# Reworking a minibinder against TerB

The binder covers a mostly helical surface of the tellurite resistance protein TerB from Pedobacter. This surface offers arginines near the N-terminus, an aspartate, and a stretch of aromatic and aliphatic side chains.

Target sequence: METSNRTSRAFYQQLAKLFYAVAATDGKVRPEEIDELRKIVKNEWLSIDTSFDEYGTDFVYYILITFDWLYENDWDIKKAIPEFKIYKKNNEYLFRDPVNQLIFRTSAAIASAFAQRNKSELVFLSQLDIVLKNKEPLH

Starting minibinder, 86 residues: MTEIEVYEESIKIVKIMIYEDKEKGLKQFRELMKNLKAKTEEEFQAGSPAKNYFYVIEEGDNSRKRIEKVLKEAQKDLEEIKKENQ

Backbone model:
């Protein structure tokens, strides 16, 4: 699906917030988590955005650019799930199954990159799974 | 730098890469990246498109076809931003 450059930027910036939050969940972002994210962006995300010609997507790099800025500024990771939930609700057309699967797989890979997943990472991944499957919380 | 100024400077640099000397343009682009360090979200957003164009060229490839694609996208973006400011 074709999107504007501003929409593509915002989309990948939102993903960076999720990926930073899972990496920073235990208070520290580790090199193994950064390396895993860079690997997945290069090998998988660059091939998934078909809004550009045969050279692949140029906007996927906003994941890395934004992640670095969030890290440099110690961004408040408690905002990640609430902001993503609102963004997804307002932009549902961007969140088709292949995209959702890659979002979750990227988050899960980051969570496993340094050590076995801990409780905080499992809670985060569970919350993310609910948002991606579009489940409504009960009051 | 304002968001418009960042786009205009990026376009100038990319044109140098295409029409004058690729290495001269790359050196200027690296200098622009040094000037775009952001402490606020507003500063980050203003500079982030230039960082993306730079990543596309430095981390992806710097073929003439790729650089020409970056130019077309930067020009399109600048025109959209100018319309929004009318």

All structures and binding changes here are computed, and none is confirmed by measurement. Each candidate is built on, and compared with, the baseline: the best design so far.

## E59->F and K69->F

Following E59->F and K69->F, the binder is predicted to bind much more weakly. In helix 3, F59 extends the glutamate's packing on target Y61 to L64 and I65, while F69 in helix 4 loses the lysine's faint contacts. The pose shifts, and despite new contacts elsewhere, binder S48 and K51 leave target Y62 and I65. Extra local packing may come at the expense of overall fit.

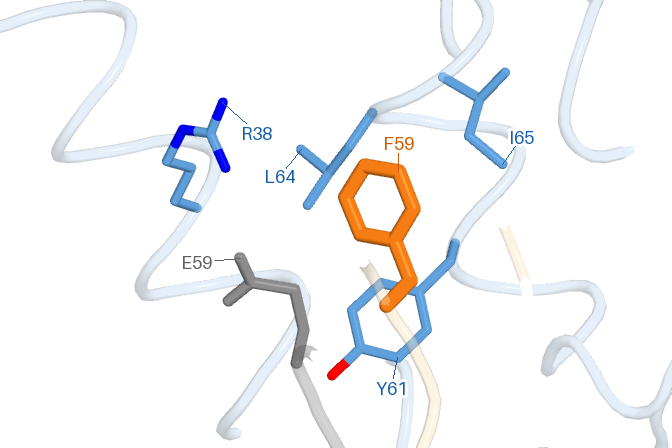
E59->F with target R38, Y61, L64 and I65, showing the old side chain in gray, the new in orange and target residues in blue. Dashes in these pictures mark polar contacts in a single prediction; the text counts only contacts that most of the models share.

## G47->Y and P49->I

G47->Y with P49->I presumably makes the binder superior to the baseline. Position 47 has no lasting target contact either way, but I49 packs on target R9, which the proline only grazed. Binder Q45 and E80 gain hydrogen bonds to target R9 and the N5 backbone. Replacing glycine and proline may also steady helix 3, though neither substitution is tested alone. Both are carried forward.

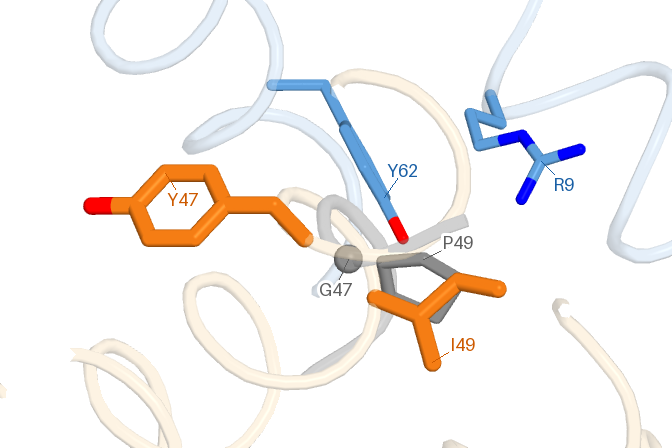
P49->I and G47->Y with target R9 and Y62.

## E3->D and F44->W

The verdict on E3->D with F44->W is a severe predicted impairment. In helix 1, the shorter D3 loses the salt bridge to target R9. In helix 3, W44 keeps the phenylalanine's packing on target T66 and W69 but trades I65 for Q13. Either change could be responsible.

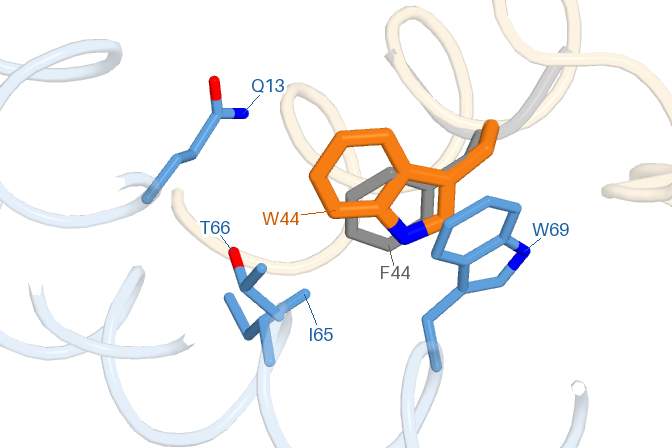
F44->W with target Q13, I65, T66 and W69.

## R66->Q

After R66->Q, modelled binding is about as strong as before. The helix 4 arginine forms a salt bridge with target D58, and glutamine puts nothing in its place. That bridge apparently contributes little, perhaps because water competes for both charges. The baseline keeps R66.

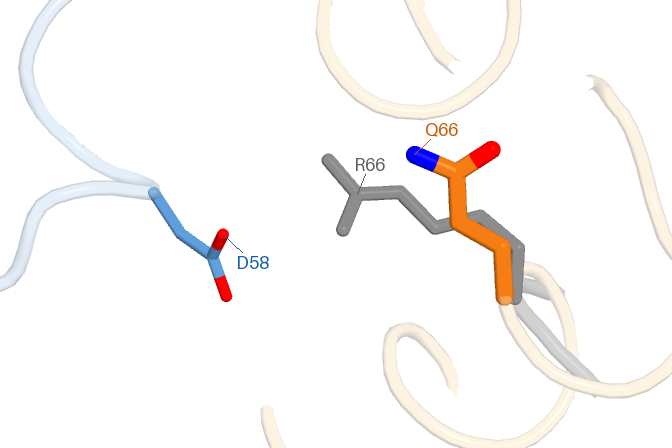
R66->Q with target D58.

## F44->I and N52->R

F44->I with N52->R is expected to leave the binder far inferior to the baseline. Of target I65, T66 and W69, I44 retains only W69, suggesting that it cannot cover what the ring does. Further along helix 3, R52 adds target F59 to the asparagine's packing on Y62. Their separate effects are unknown.

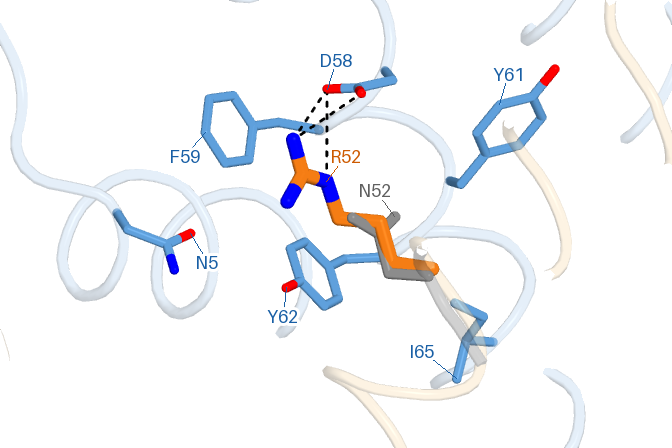
N52->R with target N5, D58, F59, Y61, Y62 and I65.

## E73->Q

For E73->Q, the prediction is an improved binder. The helix 4 glutamate packs on target Y55 but sits close to target D58, another negative charge. Glutamine, similar in size but neutral, packs on target F59 instead. Relief of repulsion plausibly explains the gain, which comes even though binder E80 loses its hydrogen bond to target N5. Q73 joins the baseline.

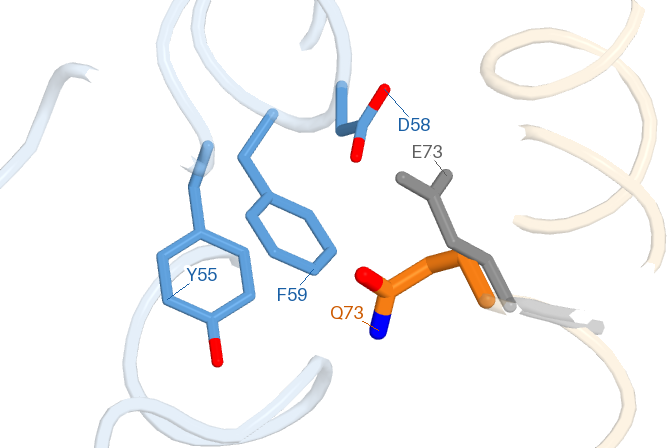
E73->Q with target Y55, D58 and F59.

## K69->E

With K69->E, the binder is predicted to hold the target about as well as before. The lysine only brushes target T57 and D58, and glutamate makes no persistent contact. This position seems too peripheral for charge reversal to matter, and K69 stays.

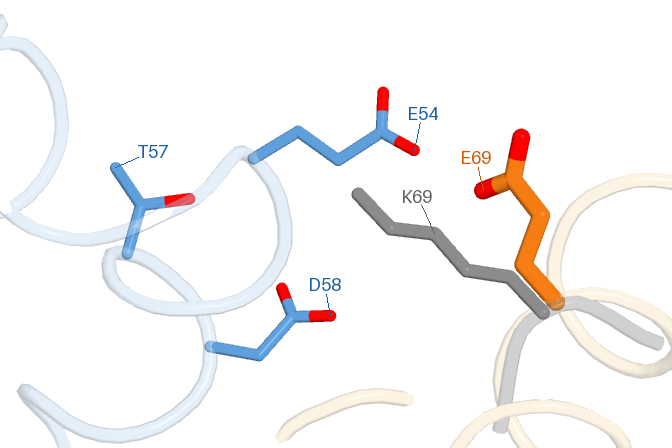
K69->E with target E54, T57 and D58.

## N52->H and K69->E

N52->H with K69->E presumably makes the binder inferior to the baseline. H52 preserves the hydrogen bond to the target D58 backbone and the packing on Y62, and adds F59. E69 remains marginal, while binder Y7 stops packing on target N5. Since K69->E alone changes little, suspicion falls on histidine, although its own contacts do not explain the decline.

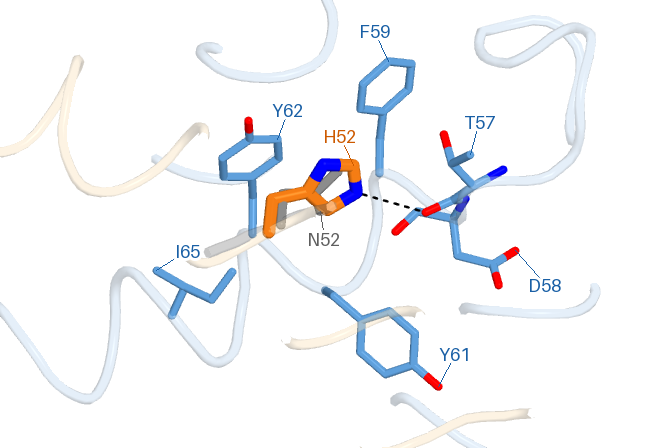
N52->H with target T57, D58, F59, Y61, Y62 and I65.

## K51->D and N52->H

The computed verdict on K51->D with N52->H is a greatly impaired binder. D51 keeps the lysine's packing on target I65, and both new residues hydrogen-bond to target Y61. However, the pose shifts: binder Y7 leaves target N5, and binder Y55 leaves target I65. The new bonds apparently fail to compensate for this rearrangement.

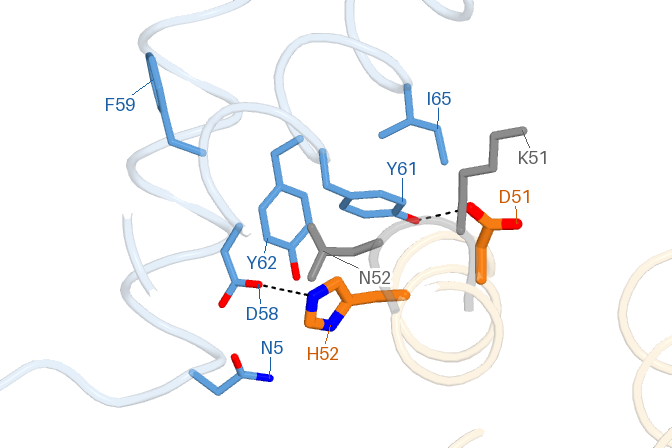
N52->H and K51->D with target N5, D58, F59, Y61, Y62 and I65.

## Y53->W and D77->S

Following Y53->W and D77->S, predicted binding falls steeply. D77 in helix 4 hydrogen-bonds to and packs on target N5, which Y53 in helix 3 just skims; neither replacement holds a contact. Binder Y7 also loses target N5, and E3 its bridge to target R9. Together, the substitutions seem to loosen the hold on the target's N-terminal region.

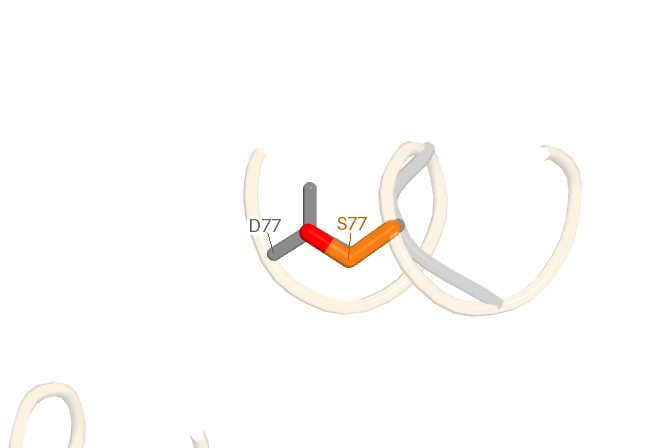
D77->S, with the old binder laid onto the new pose and no target residue near enough to draw.

## A50->V and K51->D

A50->V with K51->D is expected to put the binder far below the baseline. Position 50 stays clear of the target, and D51 still packs on target I65. The losses lie in helix 1, where E3 and Y7 release target R9 and N5. Local contacts do not explain this, but both candidates containing D51 fare poorly.

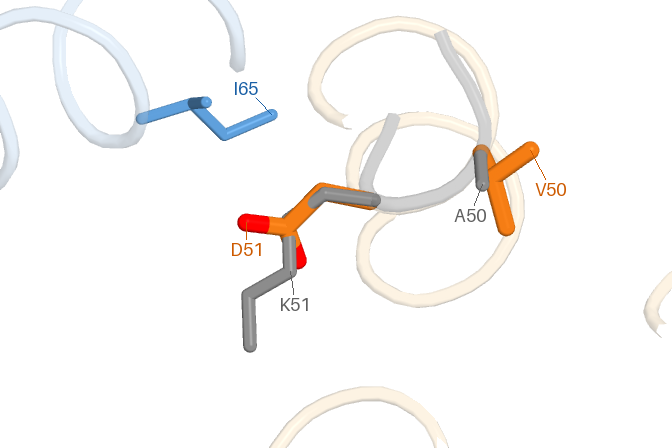
K51->D and A50->V with target I65.

## E3->M

The E3->M variant is predicted to be impaired. Methionine has length but no charge, so the salt bridge to target R9 dwindles to a slight touch. Binder Y7 also loses its packing on target N5. This single substitution suggests that the glutamate's charge helps secure helix 1.

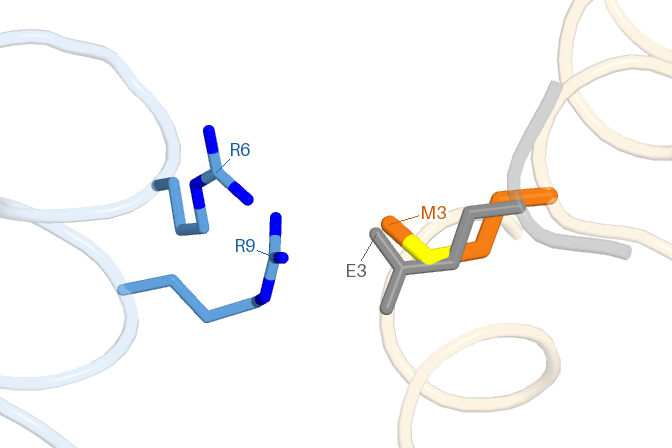
E3->M with target R6 and R9.

## K69->L and E84->Q

After K69->L and E84->Q, the binder is modelled to bind more weakly. L69 replaces the lysine's faint contacts with packing on target Y55, while Q84, late in helix 4, gives up the salt bridge to target R6. Given the tolerance of K69->E, the lost bridge is the likelier cause, though it is not isolated.

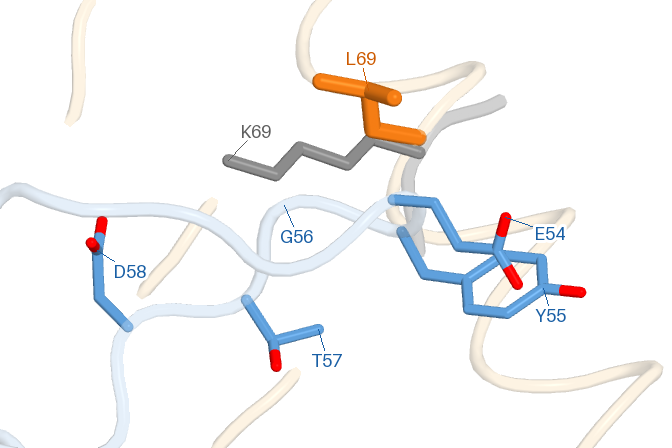
K69->L with target E54, Y55, G56, T57 and D58.

## S48->F

S48->F presumably makes the binder much inferior to the baseline. The small helix 3 serine packs on target Y62, and phenylalanine reaches R9 and I65 as well. Yet binder N52 loses its hydrogen bond to the target D58 backbone, and Y7 loses target N5. The ring probably crowds a closely fitted spot.

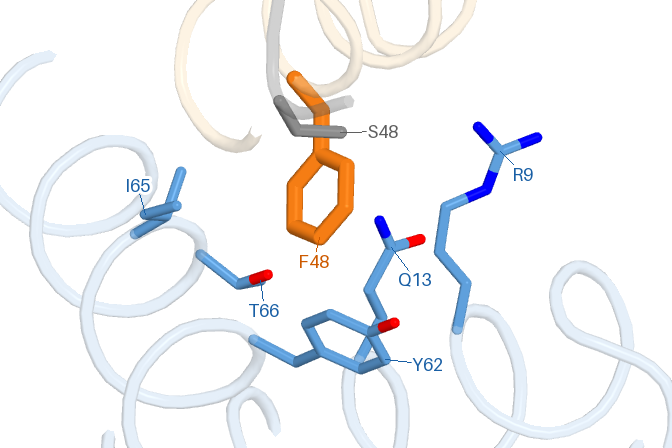
S48->F with target R9, Q13, Y62, I65 and T66.

## Y7->K and A38->I

For Y7->K with A38->I, the computed result is a heavily impaired binder. K7 loses the tyrosine's hydrogen bond and packing with target N5. In the loop, I38 keeps the bond to target W69, which uses the binder's backbone. Binder Q73 and E84 also lose target F59 and R6. Removing the tyrosine is a plausible cause, but isoleucine may contribute.

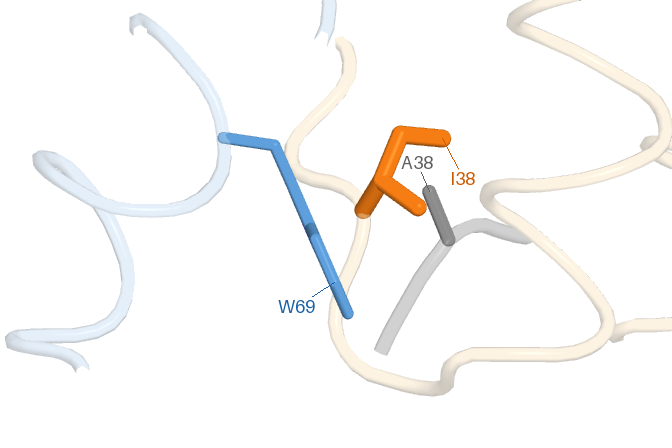
A38->I with target W69.

## E59->D

Following E59->D, predicted binding is roughly unchanged. Aspartate retains the packing on target Y61 and adds a hydrogen bond to it, while binder K69 now packs on target D58. Either acid seems to suit this position, and the baseline keeps E59.

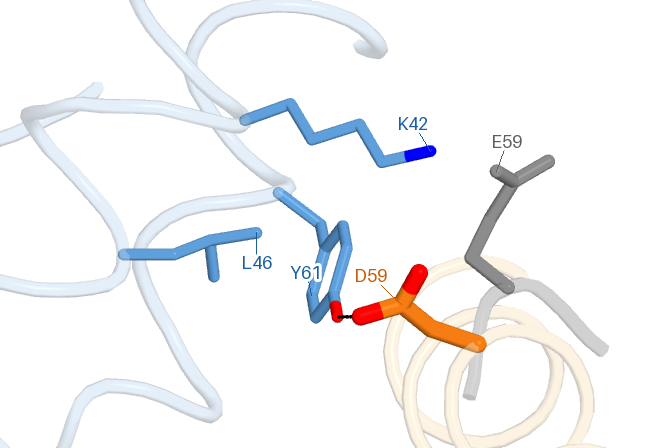
E59->D with target K42, L46 and Y61.

## F44->Y

F44->Y is expected to make the binder far inferior to the baseline. Tyrosine hydrogen-bonds to target Q13 and T66 and still packs on T66 and W69, but loses I65. Binder Y7 also stops packing on target N5. All three replacements at position 44 lose target I65, suggesting that phenylalanine's particular fit matters more than added polar bonds.

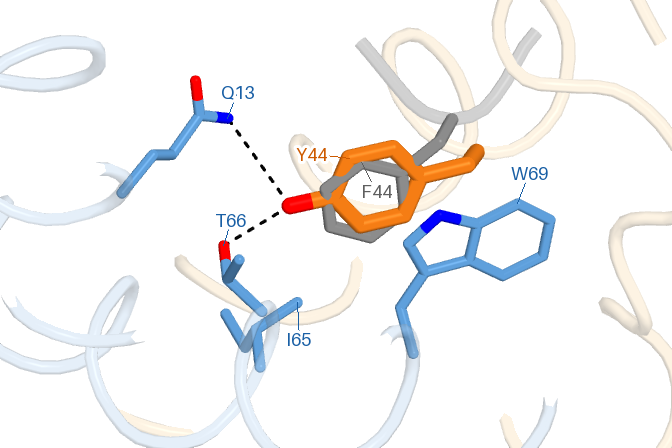
F44->Y with target Q13, I65, T66 and W69.

## What the target wants from a binder

The best design carries G47->Y, P49->I and E73->Q. It is predicted to bind better than the start, with a confidently modelled interface.

Final sequence: MTEIEVYEESIKIVKIMIYEDKEKGLKQFRELMKNLKAKTEEEFQAYSIAKNYFYVIEEGDNSRKRIEKVLKQAQKDLEEIKKENQ

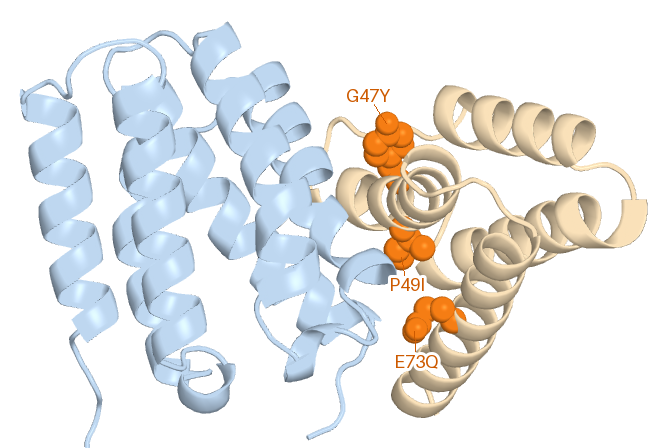
The final complex, with the target pale blue, the binder pale orange and side chains that differ from the start as orange spheres.

The predictions favor a close fit of binder helix 3 against target Y61, Y62, I65, T66 and W69. That means phenylalanine at binder position 44 and a small residue at 48, with K51 and N52 best retained and binder Y55 packing alongside. Y47 and I49 are favored as a pair, with the isoleucine resting on target R9.

Near the target's N-terminus, the models favor glutamate at binder position 3 opposite target R9. On evidence from paired substitutions, they also favor binder E84 opposite target R6, and binder Y7 and D77 hydrogen-bonding to target N5. Beside target D58, binder position 73 does better with neutral glutamine than with glutamate. Binder positions 59, 66 and 69 each tolerate a polar substitution without predicted gain.

The predictions argue against bulk at binder position 48, an added hydroxyl at 44, and new local contacts that come with a shifted pose or a looser hold on target N5 and R9.